The starting design is a nanobody that sits against the Tox-REase-5 domain-containing protein of Neisseria weixii, touching it with all three CDR loops and a little framework. The structures and binding outcomes described here are a model's predictions, not measurements.

Target: MSVADSSRDSIVPALVYNNPDSNGNHFVKFDGYEILPDGTVQLIDSKTQLPLWSETTQRSTALNLERVANAVKQNPNFKVMYEFPDETSRNDAFEFIRDSGFAKQIQTRVRE

Starting nanobody: EVQLVESGGGLVQAGGSLRLSCVASGINSSMFAMAWYRQPPGNERDWVATIVGDETRYADSVKGRFTVSRDNAKNTLYLQMNSLEPEDTATYYCWDMIRNIWGQGTLVTVSS

The two are predicted to dock like this:
Amino acid sequence: MSVADSSRDSIVPALVYNNPDSNGNHFVKFDGYEILPDGTVQLIDSKTQLPLWSETTQRSTALNLERVANAVKQNPNFKVMYEFPDETSRNDAFEFIRDSGFAKQIQTRVRE
Amino acid sequence: EVQLVESGGGLVQAGGSLRLSCVASGINSSMFAMAWYRQPPGNERDWVATIVGDETRYADSVKGRFTVSRDNAKNTLYLQMNSLEPEDTATYYCWDMIRNIWGQGTLVTVSS
């Protein structure tokens, strides 16, 4: 389920999901949204790069991706797009997302 | 528990206009992410229009003729249909994308 709050500055959409490791509602926030040509809604998060420089950051990043993927699975009416400033950062992220098993839930593109 | 009830359908001559309404009852909601779909006789459900916050998008077949709007004070989603064509004949449904609930539909018949 998406939770959005309208304001003068922007709408900050979020996906609500259940985390089996803890009680209560959990949220993944996004920078924005767009309506795709087929009428579906895509949530957008704008990133510089995924933190992948050490084994510890890679594990932490994979846990964060798992949370986002779970939120997407529980909110199938919405799609998620990660945006990156260049093809290098996008491709590094894509490979890690794919290798972590979340390519179906989290798409990537270069920010225009 | 939220229910969506469409109304405003009926028989209209080609070139005419209709305004459909979709009223949300039950828990007060903003109707933040909503869509109109239609099902022509003997066919699958086709996307018509989506509204998220203040942003709208339309299927190419209805662009320029149909307008989606929302009145949050009345918990009502509207579809203004102008310049109707026989191909617009269908049962029209509203969809609350956040709650994933559909209305029961309202039949629009456009005669030539």

Numbering is sequential along each chain rather than by an antibody scheme. In CDR2, Thr50, Val52, Glu55 and Arg57 gather around target Ile35, which lies in a strand. Framework Trp47 rests on target Asp38 and Gly39, while Phe32 in CDR1 reaches target Ile11. CDR3 meets the target's Asn77–Phe78 loop and N-terminus. Each candidate is built from and compared with the best design so far, called the parent.

Problem: What do I98L and N100T do in CDR3?

Solution: They are predicted to be tolerated, and the parent stays. Residue 98 trades target Met1 and Ser2 for Phe78. Thr100 lets go of target Asn77, but binder Met97 now packs there, perhaps compensating.

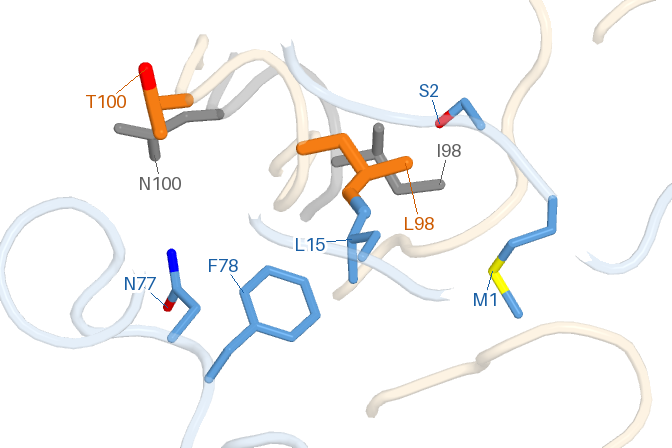
I98L and N100T near target Met1, Ser2, Asn77 and Phe78, with old side chains gray, new ones orange and target residues blue. Dashes in these pictures mark polar contacts in a single prediction; the discussion ignores those that don't recur across predictions.

Problem: How does A33L in CDR1 fare with V52T in CDR2?

Solution: The candidate scores below the parent, and the model cannot place it reliably. Binder Ala33 only grazed target Phe78, while Val52 lay against target Tyr33, Ile35 and Val41. Leucine may crowd the first site, or threonine's hydroxyl may suit the greasy second one poorly.

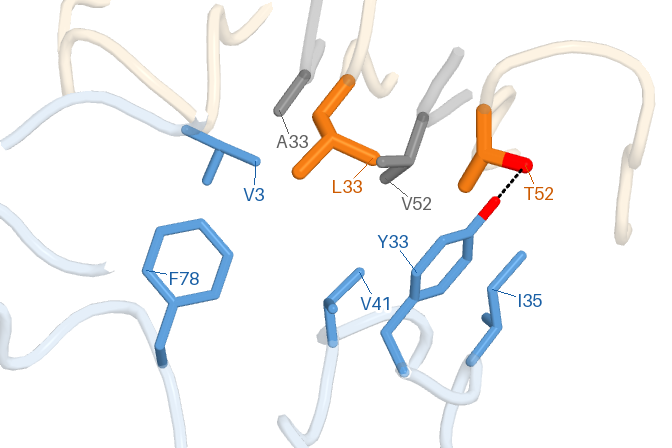
V52T and A33L with target Tyr33, Ile35, Val41 and Phe78.

Problem: What about G53Y in CDR2 with I98L?

Solution: The prediction is essentially unchanged, so neither is kept. Tyr53 packs against target Ile11 and Tyr33, which glycine hardly reached, and Leu98 adds target Val3 and Phe78 to Met1 and Ser2. Extra contact alone does not guarantee a gain.

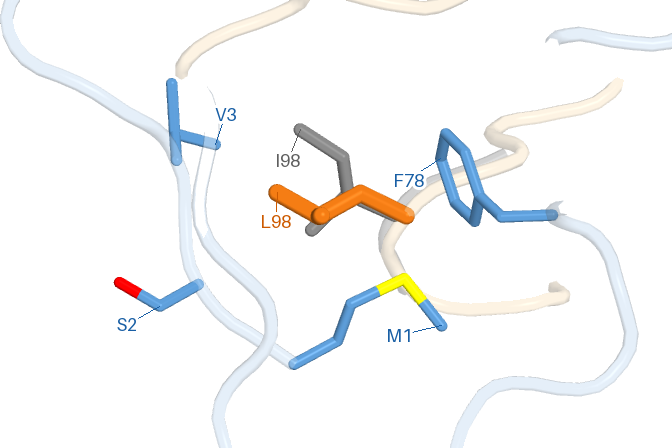
I98L with target Met1, Ser2, Val3 and Phe78.

Problem: What happens with G53L and E55L, both in CDR2?

Solution: The pair is predicted to improve binding greatly and becomes the parent. Leu53 covers target Ile11 and Tyr33. Where Glu55 touched only target Ile35, Leu55 spans Tyr33, Glu34 and Ile35. Covering this largely hydrophobic strand, and removing a charge near target Glu34, plausibly outweighs the loss of binder Val52's backbone hydrogen bond to Tyr33.

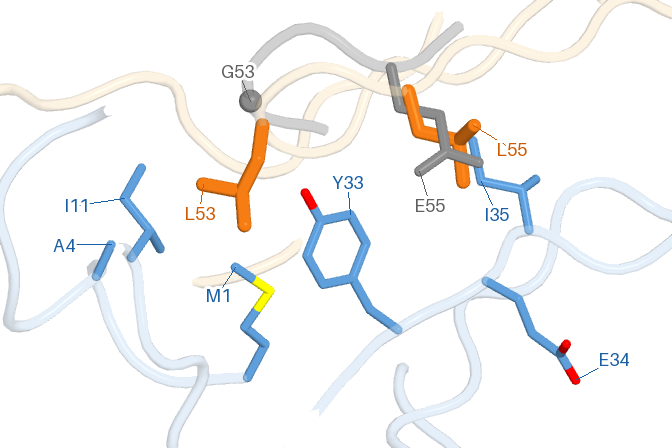
E55L and G53L with target Ile11, Tyr33, Glu34 and Ile35.

Problem: How do L55M and N100S compare?

Solution: They come out behind in the prediction. Met55 touches the same target strand residues as leucine, and Ser100 keeps the parent's hydrogen bond to target Asn77. Binder Leu53 and Ile98 shift around the target's N-terminus, but the contacts offer no clear explanation.

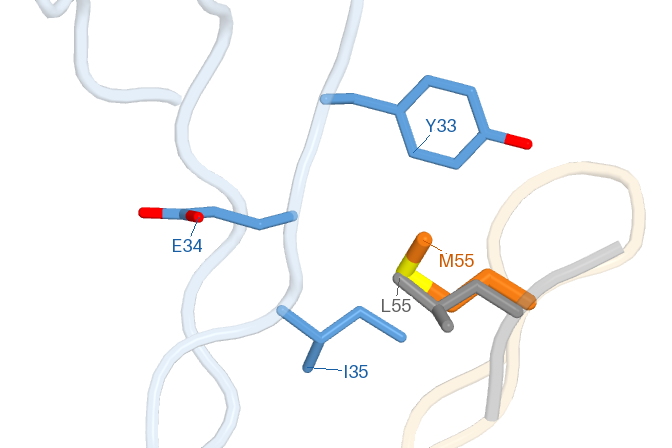
L55M with target Tyr33, Glu34 and Ile35.

Problem: What follows from S30G in CDR1 and D54Y in CDR2?

Solution: The candidate scores level with the parent, which stays. Position 30 makes no lasting target contact either way. Asp54 only brushed target Tyr33, and Tyr54 hydrogen-bonds to it through the backbone, which needs no particular side chain.

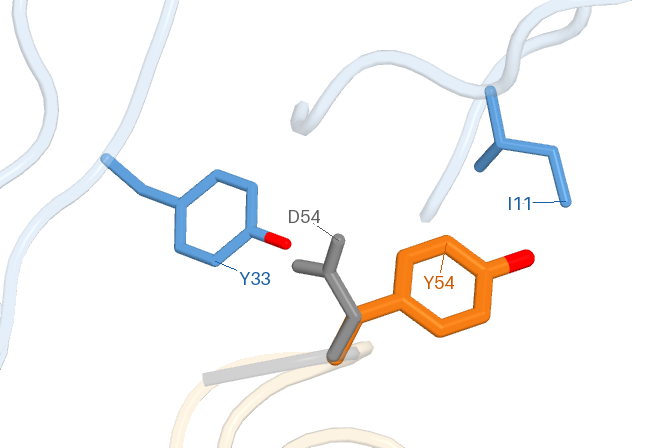
D54Y with target Ile11 and Tyr33.

Problem: What is the effect of L53E with I98L?

Solution: This candidate is less likely to bind, by the model. Glu53 gains a hydrogen bond to target Tyr33 but loses Ile11, and residue 98 moves from target Ser2 and Val3 to Phe78. Since I98L appeared in earlier neutral candidates, a charge on a hydrophobic patch is the likelier cause.

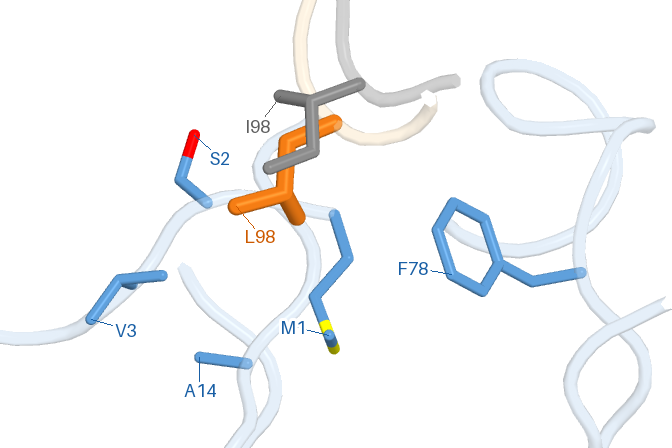
I98L with target Ser2, Val3 and Phe78.

Problem: Where do F32L in CDR1 and N100D in CDR3 lead?

Solution: They are predicted to be advantageous, and both carry forward. The parent's Phe32 lay on target Val3 and Ala4. The smaller Leu32 sits on target Ser2, and binder Ile98 gains target Met1. Asp100 keeps the hydrogen bond to target Asn77. A closer fit at the N-terminus is possible, though neither substitution is tested alone.

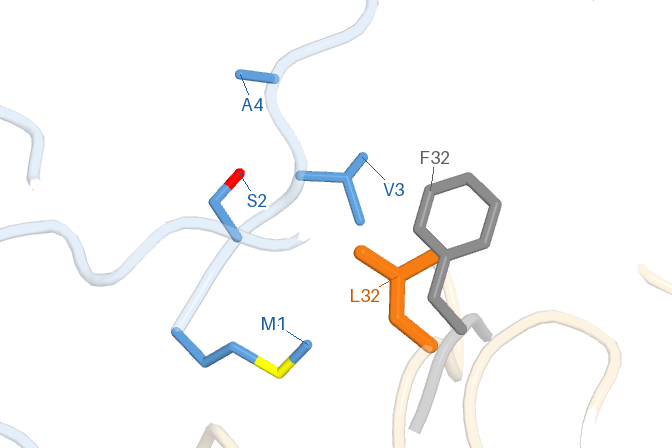
F32L with target Met1, Ser2, Val3 and Ala4.

Problem: What do the CDR3 neighbours M97I and I98T do?

Solution: The candidate scores above the parent and replaces it. Ile97 gives up target Val41 but packs on Asn77, retaining Phe78 and the backbone hydrogen bond to Asn77. Thr98 keeps isoleucine's packing on target Met1 and Phe78 and adds a hydrogen bond to Met1's backbone. Threonine is branched like isoleucine but carries a hydroxyl, which may suit a chain end.

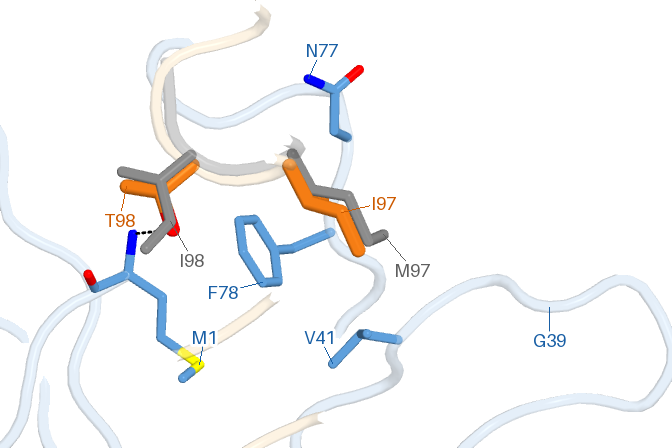
M97I and I98T with target Met1, Val41, Asn77 and Phe78.

Problem: How does L55I fare with T98R?

Solution: The pair is predicted to impair binding. Ile55 covers the same target residues as leucine. Arg98 adds target Ser2 but loses the hydrogen bond to Met1's backbone. That loss may matter, as may isoleucine's different branching.

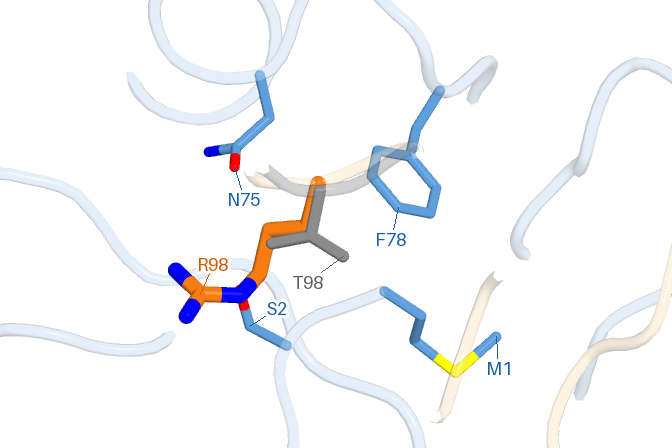
T98R with target Met1, Ser2 and Phe78.

Problem: What about L32F with I97R?

Solution: This candidate falls far behind in the prediction. Phe32 shifts from target Ser2 and Val3 to Val3 and Ala4. Arg97 adds packing on target Thr40 and Val41 and hydrogen bonds to the backbone of Gly39 and Asn77, yet binder Thr98 loses target Phe78. The new bonds may not repay burying a charge.

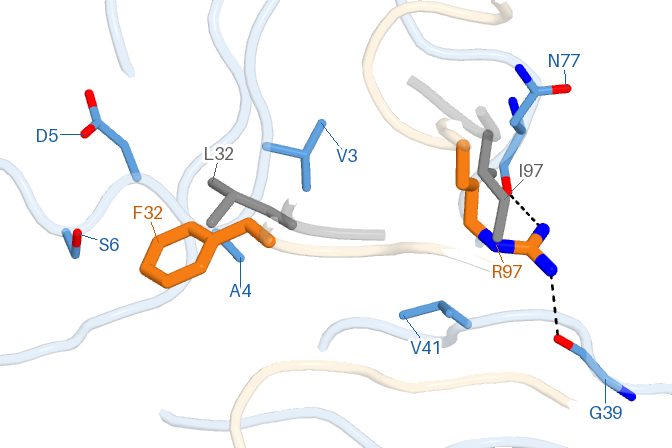
I97R and L32F with target Val3, Ala4, Gly39, Val41 and Asn77.

Problem: What comes of T56L in CDR2 with I97D?

Solution: They are predicted to be severely damaging. Residue 56 only skims target Ile35 before and after. Asp97 adds a hydrogen bond to target Asn77 but stops packing on it, and binder Ala33 and Thr98 both lose target Phe78. A carboxylate probably fits badly beside that aromatic ring.

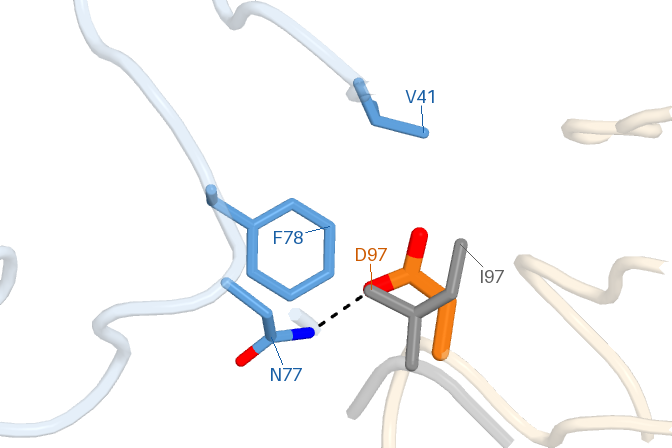
I97D with target Val41, Asn77 and Phe78.

Problem: How does the design respond to L32T and I97N?

Solution: It scores far below the parent. Thr32 keeps target Val3 but loses Ser2. Asn97 retains only the backbone hydrogen bond to target Asn77, and both it and binder Thr98 lose target Phe78. Even uncharged polarity seems a poor replacement for isoleucine.

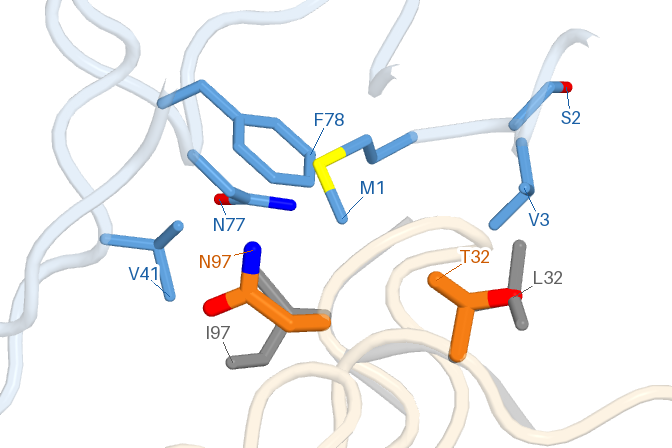
L32T and I97N with target Ser2, Val3, Asn77 and Phe78.

Problem: What do T50N and R57Y do in CDR2?

Solution: The candidate is much less likely to bind, by the model, which finds no dependable pose. Both old side chains packed on target Ile35 and hydrogen-bonded to the target backbone, Thr50 at Gly39 and Arg57 at Ile35. Replacing them together may remove the loop's anchors.

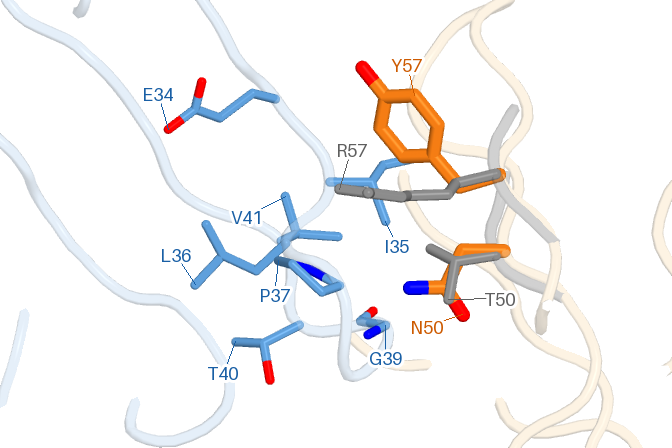
R57Y and T50N laid onto the parent's pose, with target Ile35, Leu36, Pro37 and Gly39.

Problem: And if R57Y is paired with L53R?

Solution: Predicted binding is again greatly impaired. Arg53 leaves target Tyr33 for Ile11. Tyr57 hydrogen-bonds to target Tyr33 and still touches Ile35, but loses Leu36, Pro37 and the bond to Ile35's backbone. Binder Thr50 also loses its hold, suggesting that the whole loop has shifted.

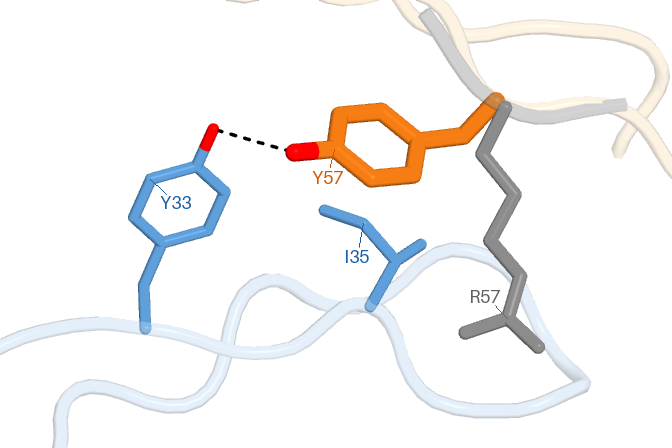
R57Y with target Tyr33 and Ile35, the parent laid onto the new pose.

Problem: What happens with L32F and R57K?

Solution: The candidate scores below the parent. Phe32 exchanges target Ser2 for Pro13. Lys57 keeps the positive charge and packs on target Ile35 and Leu36, but loses Pro37 and the hydrogen bond to Ile35's backbone. Arginine's reach and bonding geometry may count for more than charge, although L32F could also contribute.

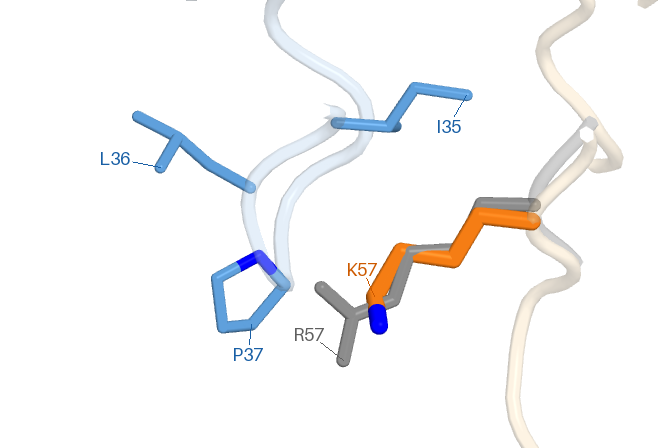
R57K with target Ile35, Leu36 and Pro37.

Problem: How do D54H and L55W fare in CDR2?

Solution: They are predicted to be damaging. His54 loses the hydrogen bond that Asp54 makes to target Tyr33 in this parent. Trp55 touches only Tyr33, giving up Glu34 and Ile35. Binder Val52 regains its backbone bond to Tyr33, but tryptophan may be too bulky to lie along the strand.

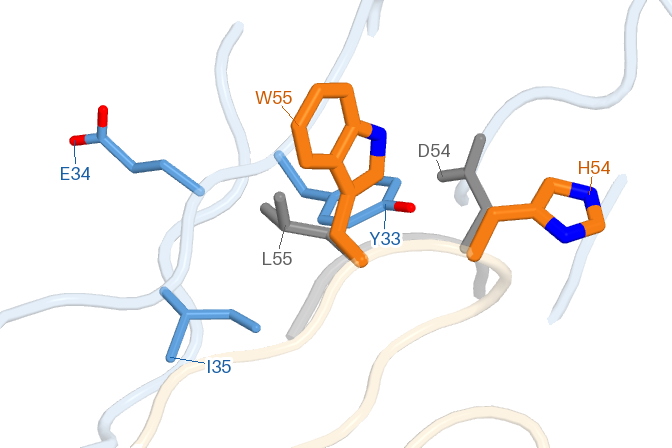
L55W and D54H with target Tyr33, Glu34 and Ile35.

Problem: What is the effect of L53Q with I97D?

Solution: The pair comes out far behind in the prediction. Gln53 adds packing on target Ile11 and a hydrogen bond to Tyr33, while binder Asp54 loses its own. Asp97 again bonds to target Asn77 as binder Ala33 and Thr98 lose target Phe78. The repeated pattern points toward I97D.

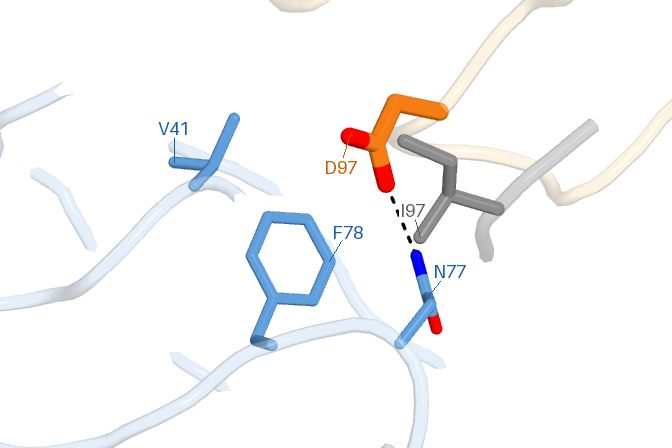
I97D with target Val41, Asn77 and Phe78.

The best design overall carries F32L, G53L, E55L, M97I, I98T and N100D. It is predicted to bind far better than the start, with a confidently modelled interface.

Final nanobody: EVQLVESGGGLVQAGGSLRLSCVASGINSSMLAMAWYRQPPGNERDWVATIVLDLTRYADSVKGRFTVSRDNAKNTLYLQMNSLEPEDTATYYCWDITRDIWGQGTLVTVSS

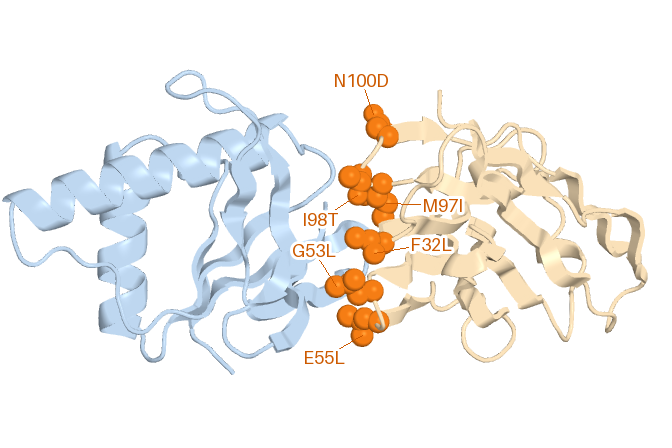
The final complex, with the target pale blue, the binder pale orange and side chains that differ from the start as orange spheres.

The predictions favor hydrophobic cover on the target's Tyr33–Ile35 strand, supplied by binder Val52, Leu53 and Leu55. They also favor keeping Thr50 and Arg57 bonded to the target backbone, with Trp47 alongside on target Asp38 and Gly39. At target Asn77 and Phe78, they favor a nonpolar residue 97, best as isoleucine, with Trp95 nearby. At the target's N-terminus they favor a compact Leu32 and a Thr98 that both packs and hydrogen-bonds. Asp100 makes no steady contact in the final model, so its role is uncertain.

Because substitutions came in pairs, these preferences are inferences. The predictions disfavor charged or amide side chains at binder positions 53 and 97, replacing Arg57, and exchanging Leu55 even for other hydrophobic residues. New hydrogen bonds appear to be a poor trade when they cost packing on target Phe78.